# Nanobody variants against a bacterial ACB domain-containing protein

The target is an ACB domain-containing protein from bacteria.

Target sequence: MTDINAQFVQAQEDAKQLPERPGNLTLLRLYALYKQAIDGDVHGDKPGFTDIVGKYKYDAWAALKGTAPDAAKQQYVELIEALKSGTAA

Starting nanobody, numbered sequentially rather than by an antibody scheme: QWQLVESGGGLVQAGGSLRLSCTASGFEVTRAIVGWYRQTAGNEREWVALILDPDNIDYADSVKGRFTISRDNAKNTVYLQMNSLKPEDTAVYYCTAFKLDIRSDSTIQYWGQGTPVTVSS

Co-folded model of the target and the binder:
Amino acid sequence: MTDINAQFVQAQEDAKQLPERPGNLTLLRLYALYKQAIDGDVHGDKPGFTDIVGKYKYDAWAALKGTAPDAAKQQYVELIEALKSGTAA
Amino acid sequence: QWQLVESGGGLVQAGGSLRLSCTASGFEVTRAIVGWYRQTAGNEREWVALILDPDNIDYADSVKGRFTISRDNAKNTVYLQMNSLKPEDTAVYYCTAFKLDIRSDSTIQYWGQGTPVTVSS
């Protein structure tokens, strides 16, 4: 049985070697999946327009509320594999 | 090395229009969050508009309905169309790009050198 934690660690290393830089929405999704996997459901104050990129990050993380940490890890792994194979951008 | 070059600034009368351009090199504008800030003398730069992608665009309240951000991917260029200009829009306008980091809460921000806009009454 493959250890999802080991796969998640390996996917993070693989992300450093992607053939092309992913698009902005994909980067936000990877950020959000990582946060959900490590920190659970969204918490803390939502950034305002003075930190608009922080707002994008917060919103992406918030959209994953209720996703179990191991499910977030699995989705992260799958997205990295899709990026490596060219089936995602 | 990510670089941004603005153009299109100038002098315009109140009620008039200008289109600012920001051409990127070293990266594709589709792979960064690109936008505009502005700065008046003695003040901090203030956010004006950002484009994440064509369906995710945000504007400062002070410019909503008057300014439109867009991009031309083939020219690697982002535009700010400024309509119904007011004297309070007078500022140096800076193009900016945010490089998202997959594993960090920090984001690297790059700036152009600025293009001055003066709106006279």

Every structure and every shift in binding described here is a computed prediction, not a measurement.

## R31Q

Is the R31Q variant predicted to be a weaker or stronger partner for the target?

Result: Apparently neither, so the starting design remains the reference, the best so far. In the binder's CDR1, R31 lies against target P22 and G23, whereas glutamine lies against target R21. Both hydrogen-bond to R21 through their backbone, which may be why the side chain matters little.

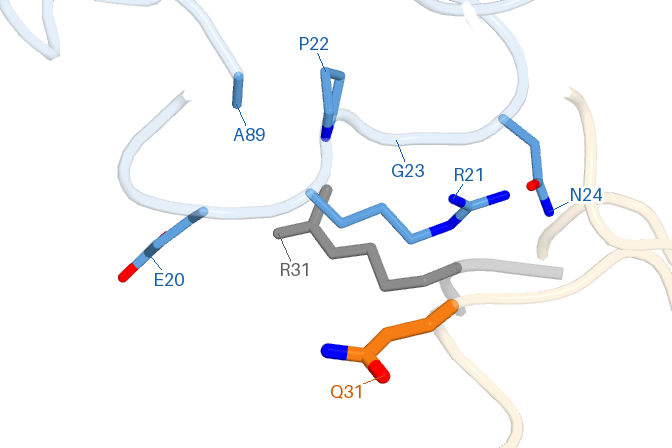
R31Q near target R21, P22 and G23, with the old side chain gray, the new one orange and target residues blue. These views use one predicted model apiece and draw its polar contacts as dashes; only those that persist from model to model count as bonds in the text.

## R31L

Pick the word for the R31L variant's predicted binding: stronger or weaker?

Result: Neither; about equal, and the change is not kept. Like glutamine, leucine trades target P22 and G23 for R21 and retains the backbone hydrogen bond. Charged, polar and hydrophobic side chains thus fare alike here.

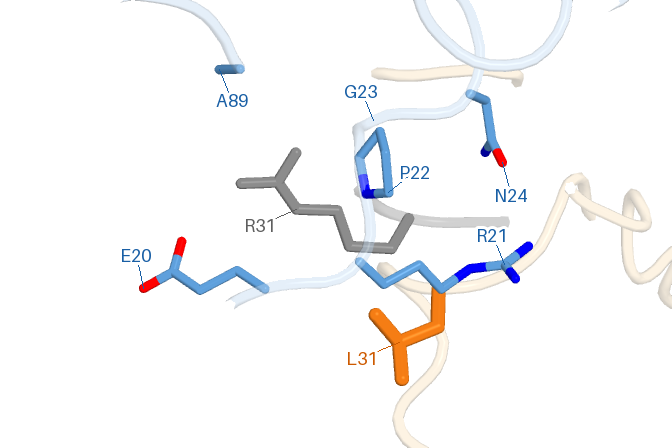
R31L beside target R21, P22 and G23.

## D105I

Is D105I expected to make this nanobody a better binder?

Result: No, it is about the same, and the reference stands. In CDR3, D105 hydrogen-bonds to target Y31 and, through its backbone, to target K57. Isoleucine loses both bonds but rests against Y31, so nonpolar contact may make up for them.

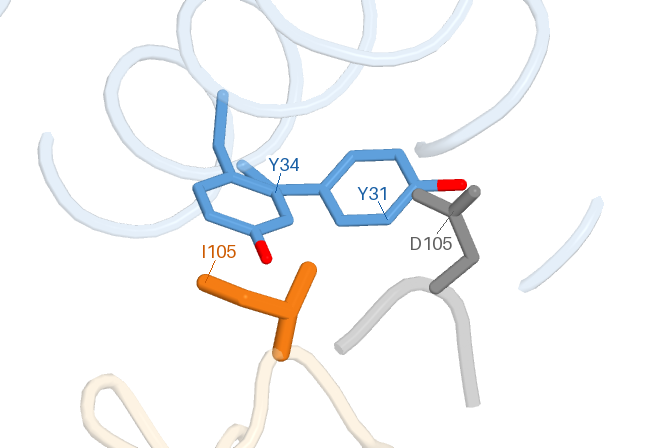
D105I near target Y31 and Y34, with the old binder laid onto the new pose.

## D58F

Is the D58F variant modelled as a weaker or stronger partner?

Result: Weaker, it appears, so D58 stays. This CDR2 aspartate touches target I52 and Y56 and hydrogen-bonds to the tyrosine. Phenylalanine keeps only the packing against Y56, which suggests that an aromatic neighbor cannot replace a hydrogen-bond acceptor here.

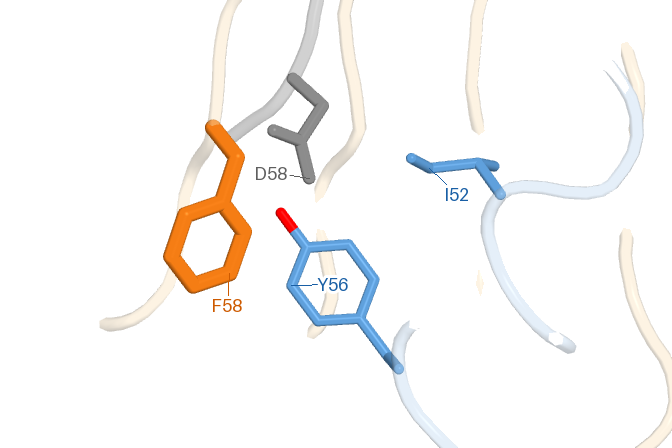
D58F with target I52 and Y56.

## L100E

Which word fits the L100E variant's computed binding: stronger or weaker?

Result: Weaker, and the change is dropped. L100 in CDR3 nestles against target L27 and L28. Glutamate keeps the backbone hydrogen bond to target R21 and gains a salt bridge with target K57, but leaves both leucines. The charge pair probably does not repay the lost hydrophobic contact.

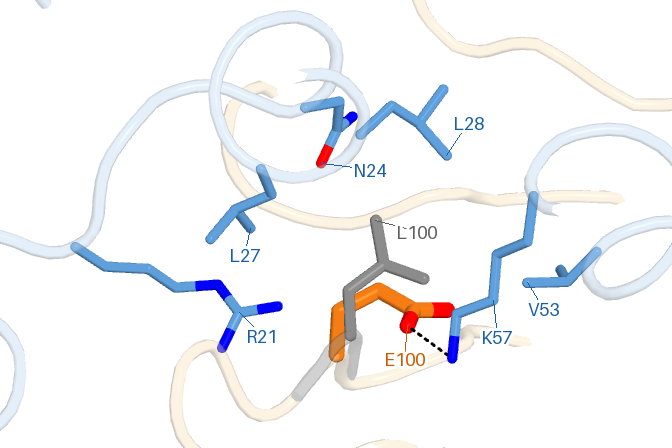
L100E among target R21, L27, L28 and K57.

## R103T

Does R103T make for a better binder in the prediction?

Result: Yes, it does, and this design becomes the reference. R103 in CDR3 holds a positive charge close to target K16. Threonine is neutral and touches target Q12 instead, so relief of repulsion is a likely cause. Nearby, binder D105 gains contact with target K35, while binder S104 loses its backbone bond to target K57.

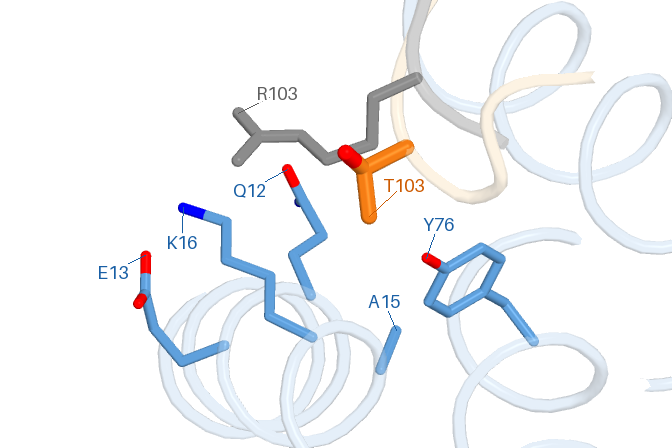
R103T near target Q12 and K16.

## F98R

Is the F98R variant expected to be a weaker or stronger partner?

Result: Much weaker, it appears, so the reference keeps F98. Both residues at this CDR3 position touch target V53, and arginine adds a salt bridge with target D51. However, binder K99 now sits near the like-charged target R21, and binder I33 leaves target Y56. These shifts, or the loss of a hydrophobic ring, may outweigh the new bridge.

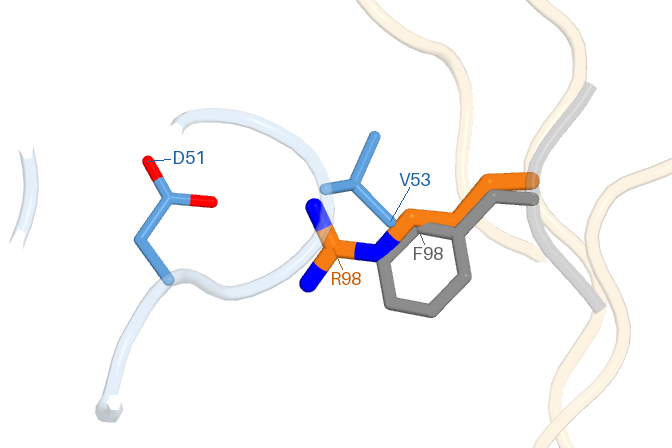
F98R with target D51 and V53.

## L52F

Choose a word for the L52F variant's modelled binding: stronger or weaker?

Result: Weaker, so L52 is retained in CDR2. Phenylalanine preserves leucine's backbone bond to target N24 and its contact with target Y56, and also reaches target L28. Binder I33 loses touch with Y56. The larger ring may fit less comfortably, though the contacts give no clear explanation.

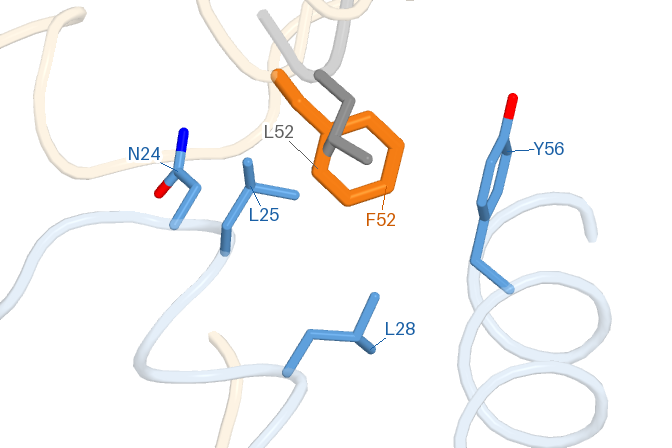
L52F among target N24, L25, L28 and Y56.

## T103N

Is T103N predicted to improve the binder?

Result: Yes, and this design is the new reference. Threonine only leans on target Q12. Asparagine keeps that contact, touches target Y34, and makes hydrogen bonds to the backbone of Q12, to target Y76 and, through its own backbone, to Y34. An amide can both donate and accept hydrogen bonds, which seems to suit this polar site.

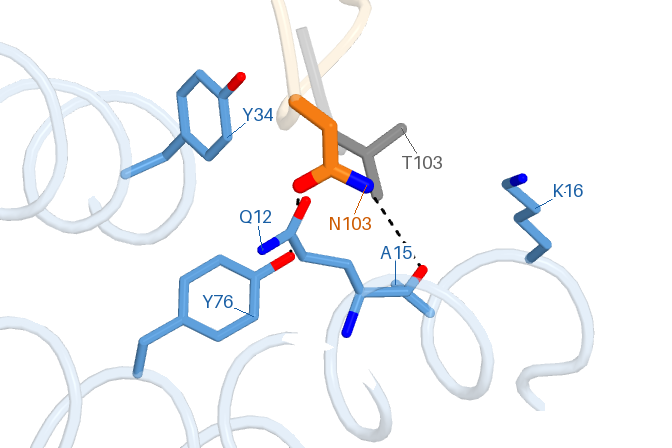
T103N with target Q12, Y34 and Y76.

## L50Y

Is the L50Y variant computed to be a weaker or stronger partner?

Result: Far weaker, it appears, and the reference is unchanged. Tyrosine at this CDR2 position touches target I52 just as leucine does, but the binder's framework residue W47 loses its own contact with I52. The bulkier side chain may crowd this patch, although that loss hardly explains so large a drop.

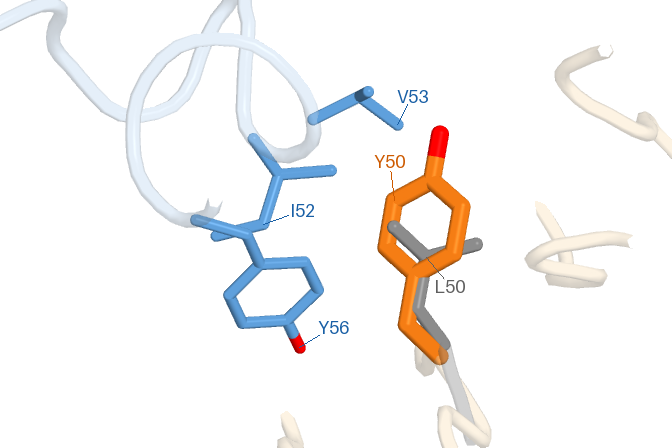
L50Y beside target I52, V53 and Y56.

## L50D

Pick the word for the L50D variant's expected binding: stronger or weaker?

Result: Much weaker, so L50 stays. Aspartate still touches target I52, and adds a salt bridge with target K55 and a hydrogen bond to target Y56. Meanwhile, binder D58 loses its bond to Y56, and binder L52 its backbone bond to target N24. Together with L50Y, this suggests a site suited to a nonpolar side chain of moderate size.

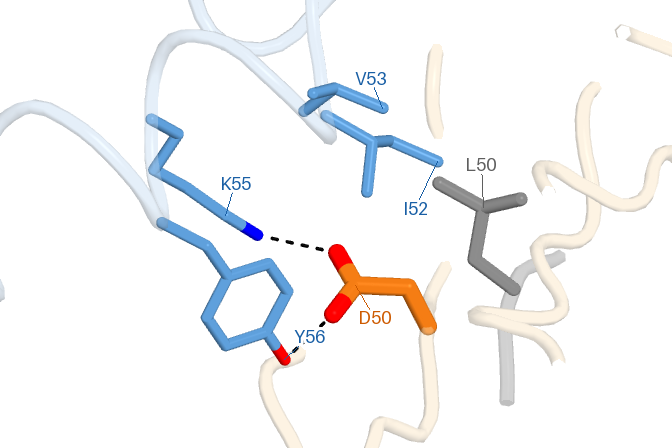
L50D with target I52, K55 and Y56.

## T107S

Does T107S give a better binder, as modelled?

Result: No, a far worse one, and it is set aside. T107 in CDR3 hydrogen-bonds to target K57, while serine only grazes target V53 and K57. Binder S106 gains a backbone bond to K57 without rescuing the design. Since both side chains carry a hydroxyl, threonine's extra methyl group may help hold it in position.

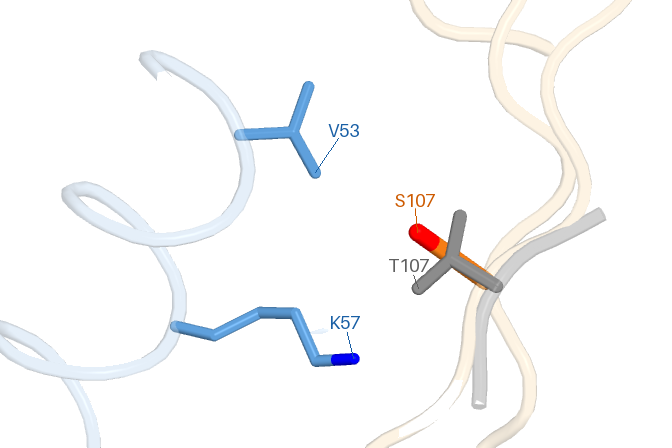
T107S near target V53 and K57.

## I102P

Is the I102P variant a weaker or stronger partner in the prediction?

Result: Stronger, it appears, and the reference now carries P102 along with N103. Proline meets target L27 and L30 as isoleucine does. Elsewhere, binder D53 gains contact with target L25, and binder N103 loses its packing against target Y34. These small shifts do not explain the gain; proline may stiffen CDR3 in a shape that fits the target.

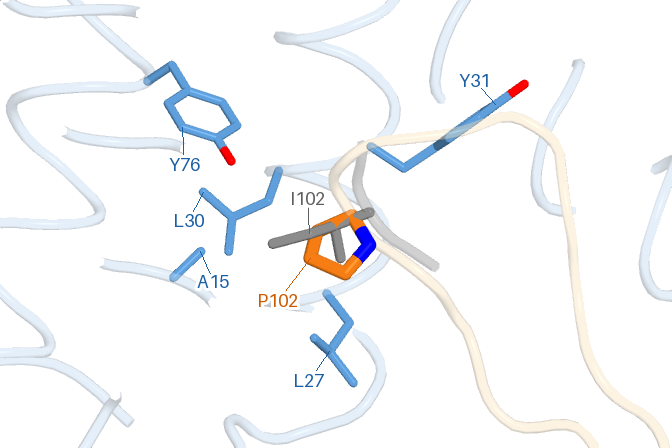
I102P beside target L27 and L30.

## L52S

Which describes the L52S variant's predicted binding: stronger or weaker?

Result: Weaker, and the change is not carried forward. In the current reference, binder L52 lies against target N24, L25 and L28. Serine retains only the backbone bond to N24, probably being too small and polar to cover this surface. With phenylalanine also unfavorable, leucine seems the closest fit of the three.

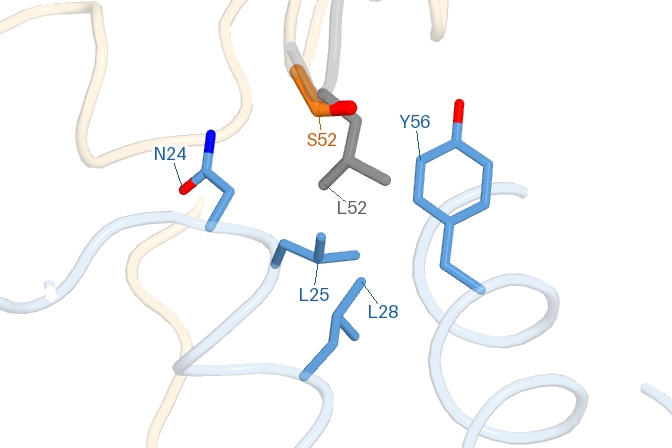
L52S near target N24, L25 and L28.

## D53F

Is D53F computed to make a better binder?

Result: No, a worse one, so D53 remains in CDR2. Aspartate touches only target L25, whereas phenylalanine spreads over target N24, L25 and L28. Binder L52 loses its packing against N24 and L25, so the ring may simply compete with its neighbor for the same surface.

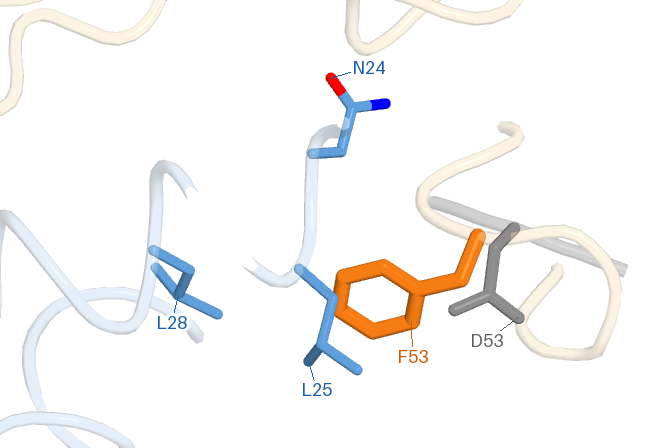
D53F with target N24, L25 and L28.

## F98P

Is the F98P variant predicted to be a weaker or stronger partner?

Result: Weaker, it appears, and the reference holds. Proline still touches target V53, but binder I33 no longer does, and binder R31 loses its backbone bond and packing with target R21. Since arginine here also costs I33 a contact, the phenylalanine ring may help support CDR1.

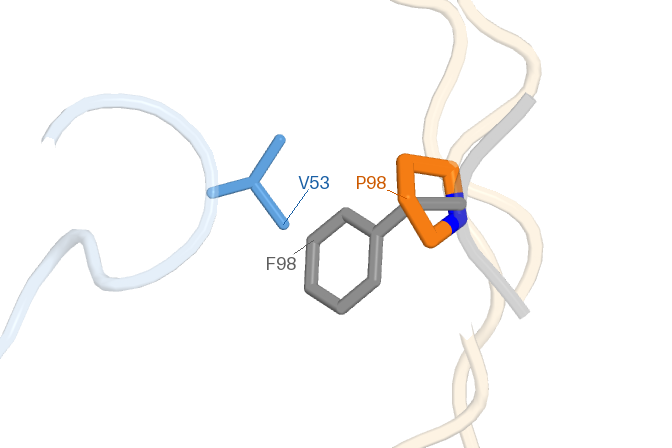
F98P beside target V53.

## S104F

Choose the word for the S104F variant's computed binding: stronger or weaker?

Result: Far weaker, so S104 is kept. This CDR3 serine only brushes target Y31 and Y34, and phenylalanine makes similarly faint contact with target Y31 and K57. Binder L100 loses contact with K57, which seems too little to explain the drop. The loop may be unable to hold its shape with a large ring here.

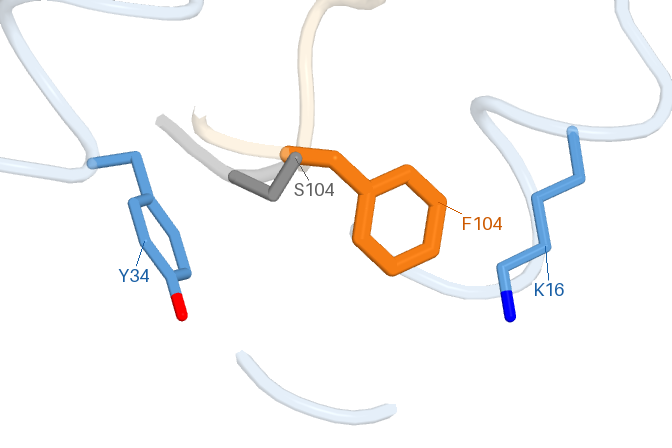
S104F with target K16 and Y34.

## L100I

Is L100I expected to improve the binder?

Result: No, it makes little difference, and the reference keeps leucine. Isoleucine gives up contact with target K57 but preserves the backbone bond to target R21 and the packing against target L27 and L28. Set beside L100E, this suggests that covering the two leucines matters more than reaching K57.

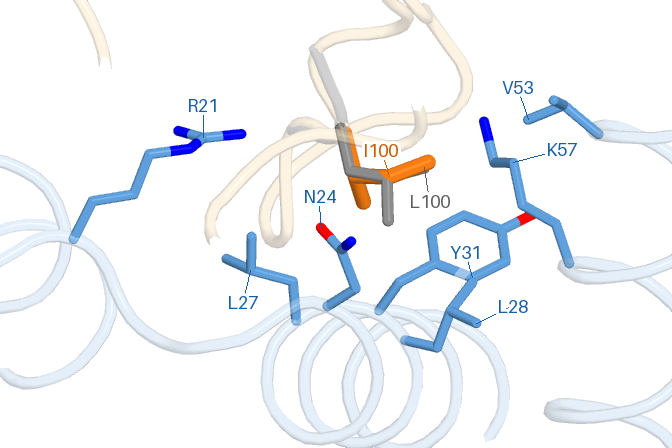
L100I among target R21, L27, L28 and K57.

## N103K

Is the N103K variant modelled as a weaker or stronger partner?

Result: Much weaker, it appears, so N103 stays. Lysine touches target Q12 and Y34 and hydrogen-bonds to Q12, but the bonds to the Q12 backbone, Y34 and target Y76 disappear. Their loss probably drives the drop, and a positive charge near target K16 may add to it, as with the original arginine.

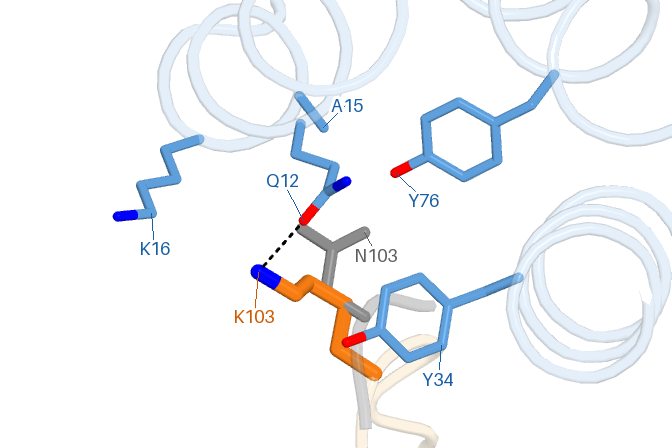
N103K near target Q12, K16, Y34 and Y76.

## I102P with R103N

The best design overall carries I102P and R103N, the latter reached by way of threonine. It is predicted to bind far better than the start, and its interface is modelled with confidence.

Final sequence: QWQLVESGGGLVQAGGSLRLSCTASGFEVTRAIVGWYRQTAGNEREWVALILDPDNIDYADSVKGRFTISRDNAKNTVYLQMNSLKPEDTAVYYCTAFKLDPNSDSTIQYWGQGTPVTVSS

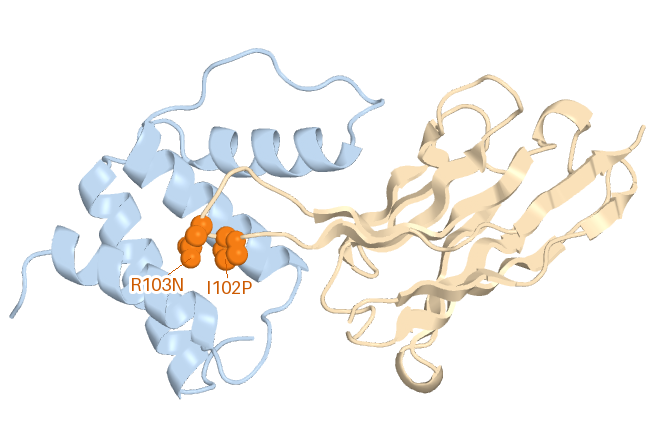
The whole final complex, with the target pale blue, the binder pale orange and the side chains that differ from the start as orange spheres.

## What this target wants from a binder

In CDR3, the predictions favor leucine or isoleucine at 100 and proline at 102, covering target L27, L28 and L30. They favor a neutral polar residue at 103, best of all asparagine bonded to target Q12, Y34 and Y76. Serine is preferred at 104, threonine at 107 for its bond to target K57, and phenylalanine at 98 against target V53.

In CDR2, they favor leucine at 50 against target I52, leucine at 52 against target N24, L25 and L28, and aspartate at 58 bonded to target Y56. Binder positions 31 and 105 tolerate the changes tried.

The predictions argue against positive charge at binder position 103, charged replacements at 50, 98 and 100, and aromatic rings at 50, 52, 53, 58 and 104. Serine at 52 or 107 and proline at 98 also fare poorly. A new salt bridge or a wider contact does not ensure better predicted binding, especially when neighboring residues lose contacts of their own.